# Designing an antibody Fv against a zinc-dependent peptidase

The target, a zinc-dependent peptidase: MGGRTCIISLARLRQEFYGLPPDTSLFYERALKEAVHELGHLYGLLHCENPRCVMHFSNSLRDTDYKGSNFCRKCMHKLHSQE

The starting Fv, numbered sequentially along each chain: VH: QVQLVQSGAEVKKPGSSVKVSCKASGGTSKVNIIGWVRQAPGQGLEWVGSVNVNLGISNYARKFQGRVTITADKSSNIAYMELTSLRFEDTAVYYCARIELEIDPKTRYPRLSEKDVWGQGTTVTVSS VL: QSALTQPPSASGSPGQSVTISCTGTYNDIGNNDNISWYQQHAGKVPKLMIFEVSKRPSGVPDRFSGSKSGNTASLTVSGLQAEDEADYYCSSYYFLLASRVFGGGTKLTVL

The predicted pose of the binder on its target:
């Protein structure tokens, strides 16, 4: 196994944790964003201040829902420069 | 109104364990998180961890991982914090506090409530 | 990762204003609106004075105000009164981690 994947508590991404109606597709969208974010860390990326970048540190569900699941142009450049 | 009542003071030896209880009374809430905060003599407030009482989901500050277990009994509305392998520096007052969530009517996202409910504190003394 | 940094003490005379700073990282404060301030009198449990950077709970006087700029949050106590003498703690709450950190505390003395 290459490196340990960060342990993510996925329960906090569910609507139910906050007393809201369940939404399975939203949960999977949020989970994908968190997974890609942790992969970015494994590949050496730090947190990005661009709020639409997947490497942005989410402090709320709103932050997670606002950002995309893709690296921004600057973060993508950093990944390619490491090759 | 909601009150948090904690178990009584404990005197423990190094290497032993302590389990502090926190009973919520006086209300029902949709989502309740019980946080645990400690304060050593003459020191500041320090976060230990939390539990979502309704779902039984816990989270621990990194400093305490491996030594703390925070649980809840939903039917009795009691949260517990157990700290093992006690050291002299674990001597502190241990507070439980309610972290209540609400839905922001503008954004429809959850946010922290203004409600501020703390237990009375439980003094844990670790001495030989 | 990083503790929130507060000055260990602050002081002012009755009627003056005092500002207490709380400095952290971008993720502690800059992009985080879950910033709270707690007041603690000796031997008492902490009391919430400010939440969400600048909001006051019901019953907290409007002479207590909060703000942030960059990675620094501030608590301002205007019209200082003797009962304002206490320890003050800032706190960041990390919503998706269900976790919290506190600053080291500031002892406010009313001269």
């Amino acid at each position: 196994m290459g490196g340990r994947t960060c342990i993510i508590s996925l329960a906090r991404l569910r609507q139910e944790f906050y007393g809201l109606p369940p939404d399975t597709s939203l949960f999977y969208e949020r989970a994908l964003k968190e997974a890609v974010h942790e992969l970015g860390h494994l590949y050496g990326l730090l947190h990005c201040e661009n709020p639409r970048c997947v490497m942005h540190f989410s402090n709320s569900l709103r932050d997670t829902d606002y950002k995309g699941s893709n690296f921004c142009r600057k973060c993508m450049h950093k990944l390619h420069s490491q090759e | 109104q909601v009150q948090l009542v904690q178990s009584g003071a404990e005197v423990k030896k190094p290497g032993s364990s302590v389990k502090v209880s926190c009973k919520a009374s006086g209300g029902t809430s949709k989502v309740n998180i019980i946080g645990w905060v400690r304060q050593a003599p003459g020191q500041g407030l320090e976060w230990v961890g939390s539990v979502n009482v309704n779902l039984g989901i816990s989270n621990y500050a990194r400093k305490f991982q491996g030594r703390v277990t925070i649980t809840a009994d939903k039917s009795s509305n009691i949260a517990y914090m157990e700290l093992t392998s006690l050291r002299f520096e674990d001597t502190a007052v241990y507070y439980c506090a309610r972290i209540e969530l609400e839905i922001d009517p503008k954004t429809r996202y959850p946010r922290l409530s203004e409600k501020d409910v703390w237990g009375q504190g439980t003094t844990v003394t670790v001495s030989s | 990762q990083s503790a929130l940094t507060q000055p260990p003490s602050a002081s002012g005379s009755p009627g003056q204003s005092v500002t207490i700073s709380c400095t952290g990282t971008y993720n502690d404060i800059g992009n985080n609106d879950n910033i709270s301030w707690y007041q603690q009198h000796a031997g008492k449990v902490p009391k919430l004075m400010i939440f969400e950077v600048s909001k006051r709970p019901s019953g907290v006087p409007d002479r207590f105000s909060g703000s942030k700029s960059g990675n620094t949050a501030s608590l301002t106590v205007s019209g200082l009164q003797a009962e304002d003498e206490a320890d003050y703690y800032c706190s960041s709450y990390y919503f998706l981690l269900a976790s919290r950190v506190f600053g080291g505390g500031t002892k406010l003395t009313v001269l």

All structures and binding effects described here are computed predictions, and none has been measured.

## CDR-H3 and the light-chain loops

Design 1 makes the changes H:Y109H/L:L96I and is predicted to be harmful. (H: and L: mark the antibody's heavy and light chains; target residues have no prefix.) Originally, H:Tyr109 lies against Leu61, Arg62 and Asp65 and hydrogen-bonds to Asp65, while L:Leu96 contacts Ser58, Ser60 and Leu61. The variant cannot be placed reliably, so the cause is unclear. The starting Fv remains the baseline, the best design so far.

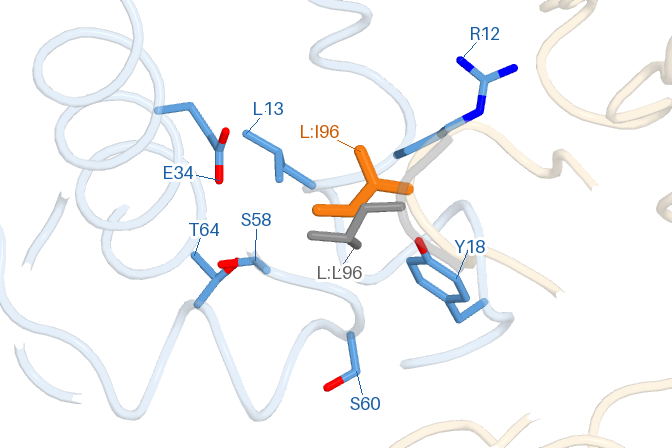
L:L96I is laid onto the earlier design's pose, with the old side chain gray, the new one orange and target residues including Ser58 and Ser60 blue. The close-ups each come from a single predicted structure, whose polar contacts are dashed; the text follows the consensus of the predictions, so the two can differ.

Design 2, H:I33D/H:Y109I/L:A98V, is disfavored by the calculation. In the baseline, H:Ile33 rests on Phe17 and L:Ala98 grazes Arg12. Burying aspartate beside a phenyl ring could be costly, and isoleucine cannot make tyrosine's hydrogen bond, but no dependable structure supports either explanation.

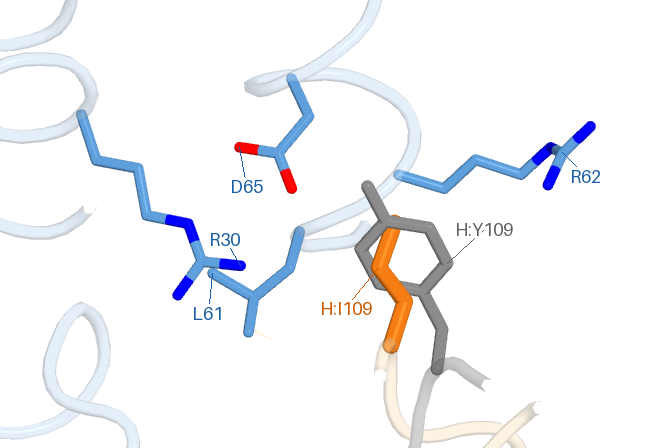
H:Y109I is shown with Arg30, Leu61, Arg62 and Asp65.

Design 3, H:L55F/L:N27I, is predicted to boost binding and becomes the baseline. H:Phe55, in CDR-H2, keeps leucine's contact with Phe17. In CDR-L1, L:Ile27 packs against His47 and Phe57, giving up asparagine's hydrogen bonds to His47 and Asn59. Bonds from H:Asn52 to Phe17 and L:Phe95 to Asn59 also disappear. Better nonpolar packing may outweigh these losses, though neither change can be credited alone.

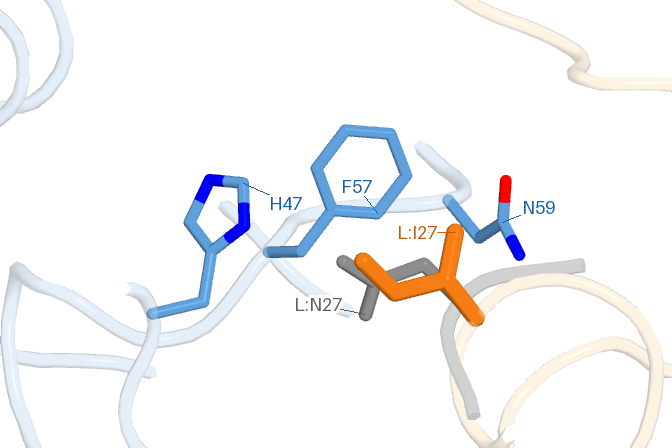
L:N27I is shown with His47, Phe57 and Asn59.

Design 4, H:I103R/L:I27F, is inferior by the score. H:Arg103 still touches Leu20 but brings a charge to that hydrophobic contact. L:Phe27 keeps Phe57 and loses His47. Backbone bonds to Asn59 return, while L:Asn31 loses its bond to Phe57, suggesting that the larger ring shifts the loop.

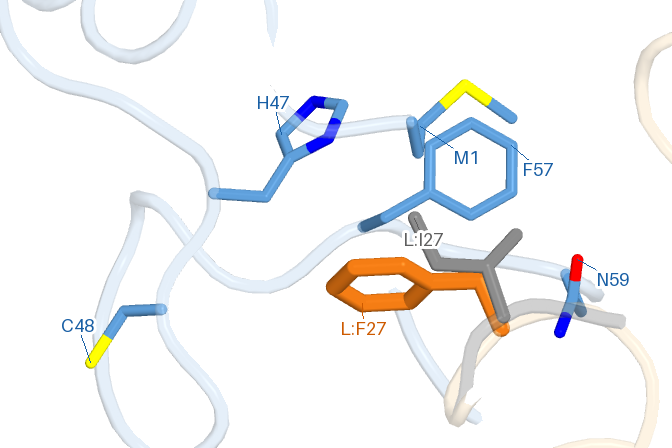
L:I27F appears beside His47, Cys48, Phe57 and Asn59.

Design 5, H:F55M/L:N31Y, is predicted to be harmless but is not carried forward. Methionine maintains the Phe17 contact. L:Tyr31 trades hydrogen bonds to Phe57 and Asn59 for packing against Pro51 and His56, and bonds gained elsewhere to Arg12, Phe17 and Asn59 may balance the exchange.

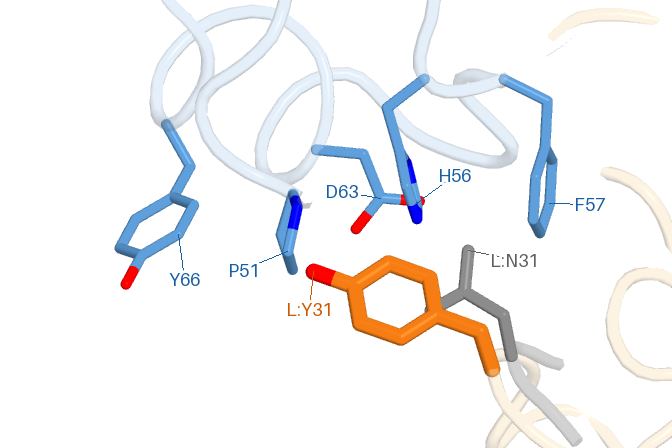
L:N31Y is shown with Pro51, His56 and Phe57.

For design 6, H:F55M/H:P110M, binding is predicted to diminish sharply. The baseline's H:Pro110 sits against Tyr18 and Leu61 and may stiffen CDR-H3. Since H:F55M was tolerated in design 5, suspicion falls on losing the proline, although that change is not isolated and the variant's placement is uncertain.

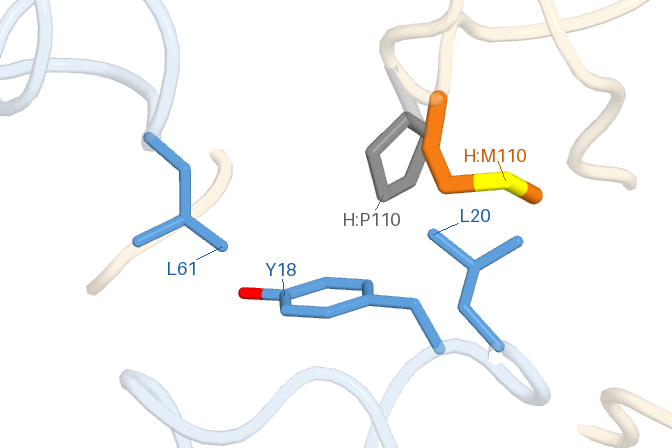
H:P110M is shown with Tyr18, Leu20 and Leu61.

Design 7, L:I27P/L:L96N/L:L97E, is disfavored by the calculation. L:Pro27 retains Phe57 but not His47. L:Asn96 replaces leucine's packing with hydrogen bonds to Arg12, Ser58 and Asn59, and L:Glu97 loses leucine's faint contacts with Arg12 and Phe57. Packing against Tyr18 and Leu61 also thins elsewhere, and the added bonds apparently fail to compensate.

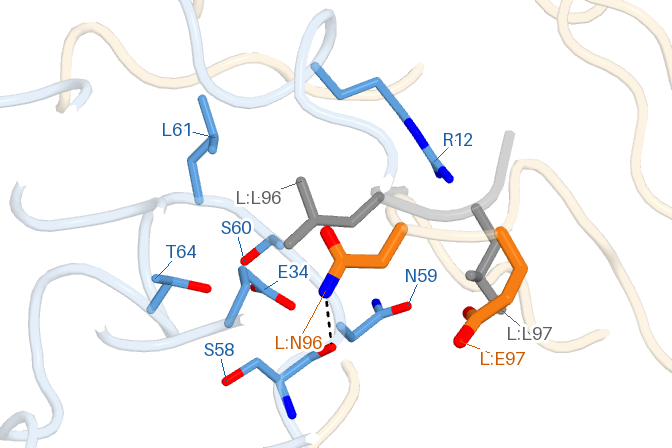
L:L96N/L:L97E appears with Arg12 and the stretch from Ser58 to Leu61.

Design 8, H:Y109L/L:Y26H/L:Y94S, is predicted to be very harmful. It removes H:Tyr109 from the helix bearing Asp65, L:Tyr26 from Glu49, and L:Tyr94 from a glancing contact with Asn59. Lost aromatic surface is a plausible cause, but the new contacts cannot be modelled with confidence.

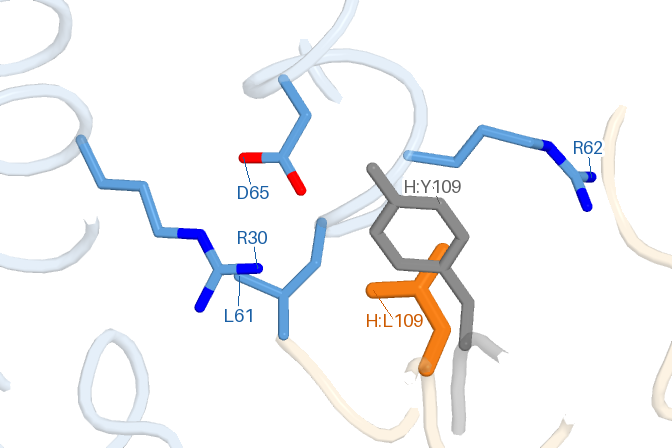
H:Y109L is shown with Arg30, Leu61, Arg62 and Asp65.

Design 9, H:R108W/L:N31T, is inferior by the score. In the baseline, H:Arg108 only brushes Leu20, whereas L:Asn31 hydrogen-bonds to Phe57 and Asn59. Without a trustworthy model of the variant, the contacts leave this result unexplained.

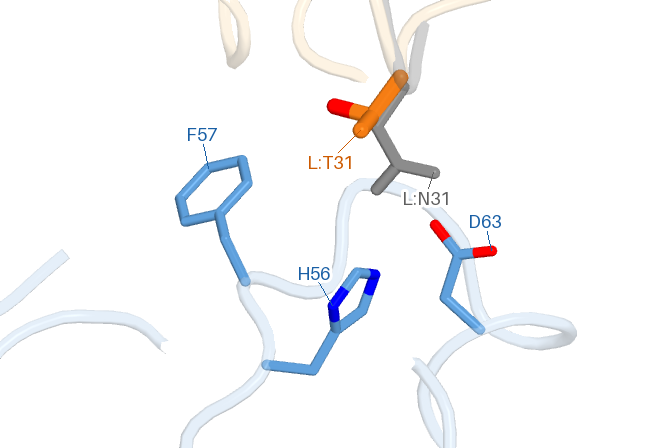
L:N31T is shown with His56, Phe57 and Asp63.

In design 10, H:T107V/L:I27R is predicted to diminish binding. H:Val107 gives up threonine's packing against Arg62 and merely skims Leu20. L:Arg27 keeps Phe57 and hydrogen-bonds to His47, but L:Asn31 loses its bond to Phe57. Restoring a polar partner for His47 does not appear sufficient to offset these losses.

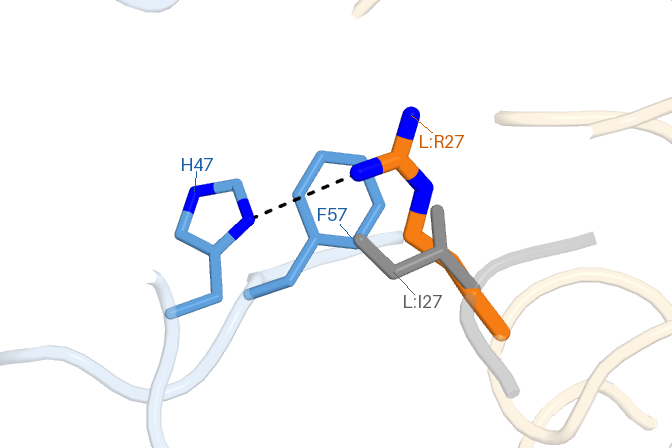
L:I27R appears beside His47 and Phe57.

Design 11, H:Y109T/L:L97Q, is about level by the score, so design 3 stays the baseline. H:Thr109 keeps Leu61 and Arg62 but loses Asp65, and L:Gln97, like leucine, makes only marginal contacts. New backbone bonds from H:Arg108 to Gln15 and L:Phe95 to Asn59 may compensate. The Asp65 bond thus seems dispensable in this setting.

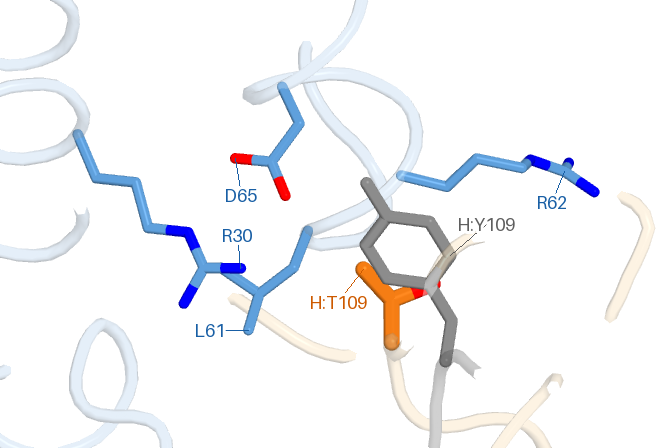
H:Y109T is shown with Arg30, Leu61, Arg62 and Asp65.

## CDR-L3 and the loop around Asn59

Design 12, L:F95Q/L:L97Y, is strongly favored by the calculation and becomes the baseline. L:Gln95 gives up phenylalanine's contact with Tyr18, lies against Ser60 and hydrogen-bonds through its backbone to Asn59, as L:Leu96 now does too. L:Tyr97 packs against Arg12 and Phe57, which leucine scarcely reached. An aromatic ring suits both a guanidinium group and another ring, so this packing and the closer backbone pairing may together outweigh contacts lost by H:Val31, L:Asn31 and L:Asn32.

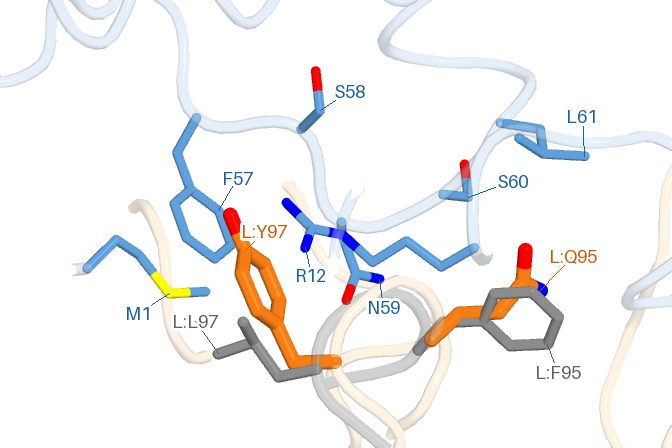
L:F95Q/L:L97Y is shown with Arg12, Phe57, Asn59 and Ser60.

Design 13, H:F55S/L:Q95R, is far inferior by the score. H:Phe55 covers Glu16 and Phe17 in this baseline, whereas serine hardly reaches Phe17. L:Arg95 keeps the backbone pairing with Asn59 but loses Ser60, and H:Pro110 parts from Leu61. Reduced packing on both chains probably contributes.

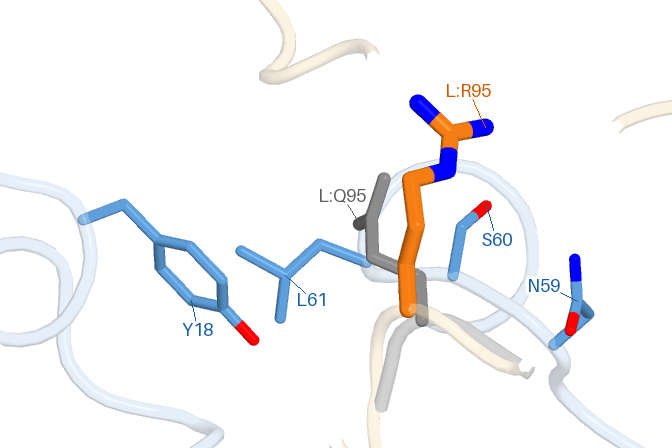
L:Q95R appears with Tyr18, Asn59, Ser60 and Leu61.

## CDR-H2 and the surface around Phe17

With H:K30R/H:N52Q, design 14 is predicted to be harmless, and the baseline stands. H:Arg30 reaches Gly19, where lysine had no lasting contact, and H:Gln52 rests on Phe17 just as asparagine did. These modest differences seem to add little.

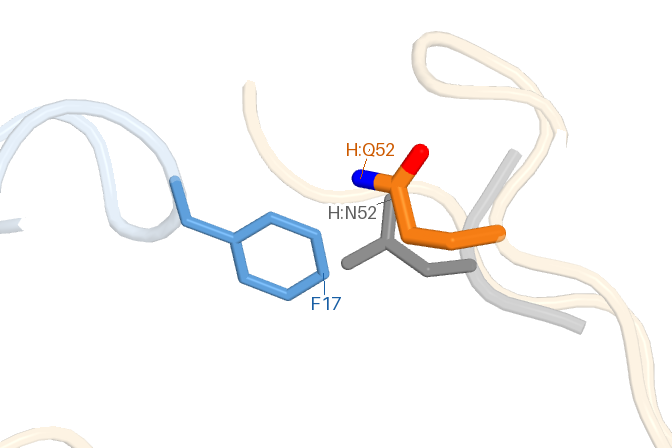
H:N52Q is shown beside Phe17.

Design 15, H:N52Q/H:I57W/L:Y94F, is predicted to be helpful and is carried forward as the baseline. Where H:Ile57 touched only Phe17, tryptophan spans Ile8, Ser9, Arg12 and Phe17. H:Gln52 now hydrogen-bonds to the Phe17 backbone, and L:Phe94 keeps tyrosine's contact with Phe57. The broad indole covering a helical surface is an attractive explanation, but the changes may act together.

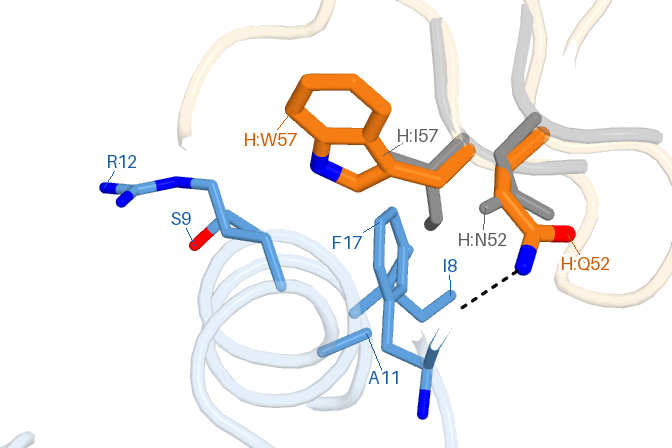
H:I57W/H:N52Q is shown with Ile8, Ser9, Ala11, Arg12 and Phe17.

Design 16, H:F55L/L:N32R, is heavily disfavored by the calculation. Returning to leucine preserves the Phe17 contact but loses Glu16. L:Arg32 hydrogen-bonds to Asn59 as asparagine did, while adding bulk and charge. These small contact differences do not account well for so large a drop.

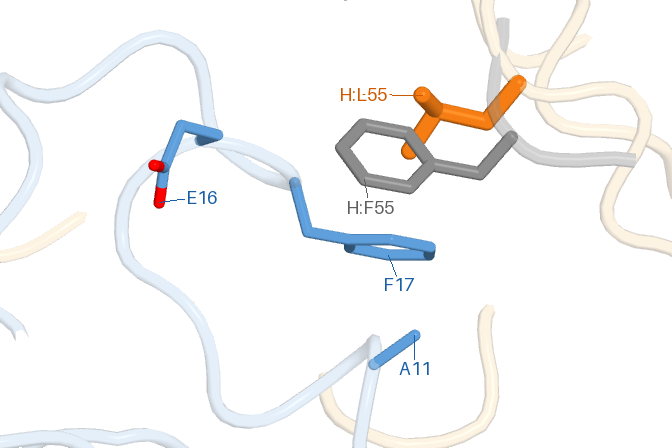
H:F55L appears with Ala11, Glu16 and Phe17.

## CDR-H3 and the helix around Arg62

Design 17, H:Y109E/H:P110L/L:Y97L, is predicted to diminish binding greatly. H:Glu109 forms a salt bridge with Arg62 but abandons Leu61 and Asp65, whose negative charge may repel it. H:Leu110 also loses Leu61, H:Thr107 leaves Arg62, and L:Leu97 loses Arg12 and only grazes Phe57. The salt bridge seems a poor exchange for so much packing.

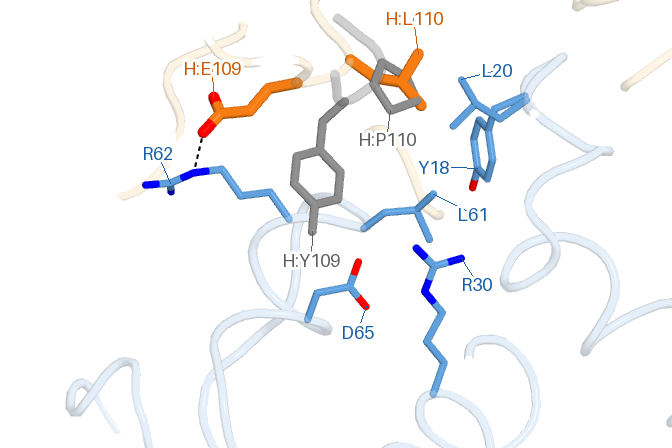
H:Y109E/H:P110L is shown with Tyr18, Leu20, Leu61, Arg62 and Asp65.

## The whole interface

Design 15 is the best overall and is far superior to the start by the score. It carries H:N52Q/H:L55F/H:I57W and L:N27I/L:Y94F/L:F95Q/L:L97Y, and its interface is predicted with confidence.

Its sequence: VH: QVQLVQSGAEVKKPGSSVKVSCKASGGTSKVNIIGWVRQAPGQGLEWVGSVQVNFGWSNYARKFQGRVTITADKSSNIAYMELTSLRFEDTAVYYCARIELEIDPKTRYPRLSEKDVWGQGTTVTVSS VL: QSALTQPPSASGSPGQSVTISCTGTYIDIGNNDNISWYQQHAGKVPKLMIFEVSKRPSGVPDRFSGSKSGNTASLTVSGLQAEDEADYYCSSYFQLYASRVFGGGTKLTVL

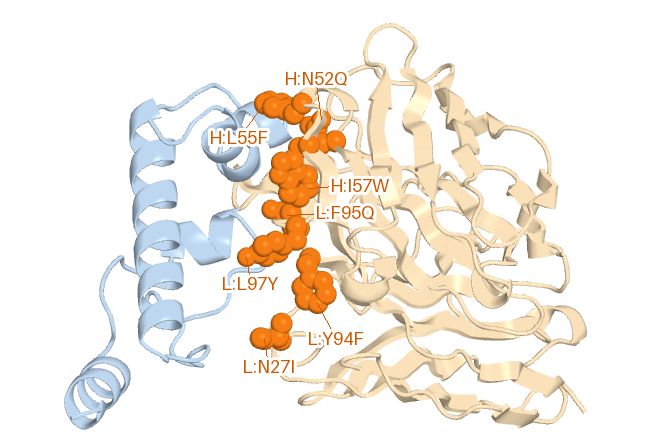
The final complex shows the target in pale blue, the binder in pale orange and the side chains that differ from the start as orange spheres.

The predictions favor aromatic cover over the target's helical surface from Ile8 to Phe17: H:Phe55 and H:Trp57 around Phe17, with H:Gln52 bonding to its backbone, and L:Tyr97 bridging Arg12 and Phe57. Along the Asn59 loop, they favor backbone pairing through polar L:Gln95 and hydrophobic L:Leu96, with aliphatic L:Ile27 against His47 and Phe57. In CDR-H3, they favor H:Pro110 against Tyr18, Leu20 and Leu61, beside a residue that contacts both Leu61 and Arg62, as H:Tyr109 and H:Thr109 do.

The disfavored combinations suggest avoiding serine or leucine in place of H:Phe55, replacement of H:Pro110 or L:Ile27, and hydrogen bonds or salt bridges gained at the expense of broad packing. Because every design combines changes, each preference at a single position remains an inference.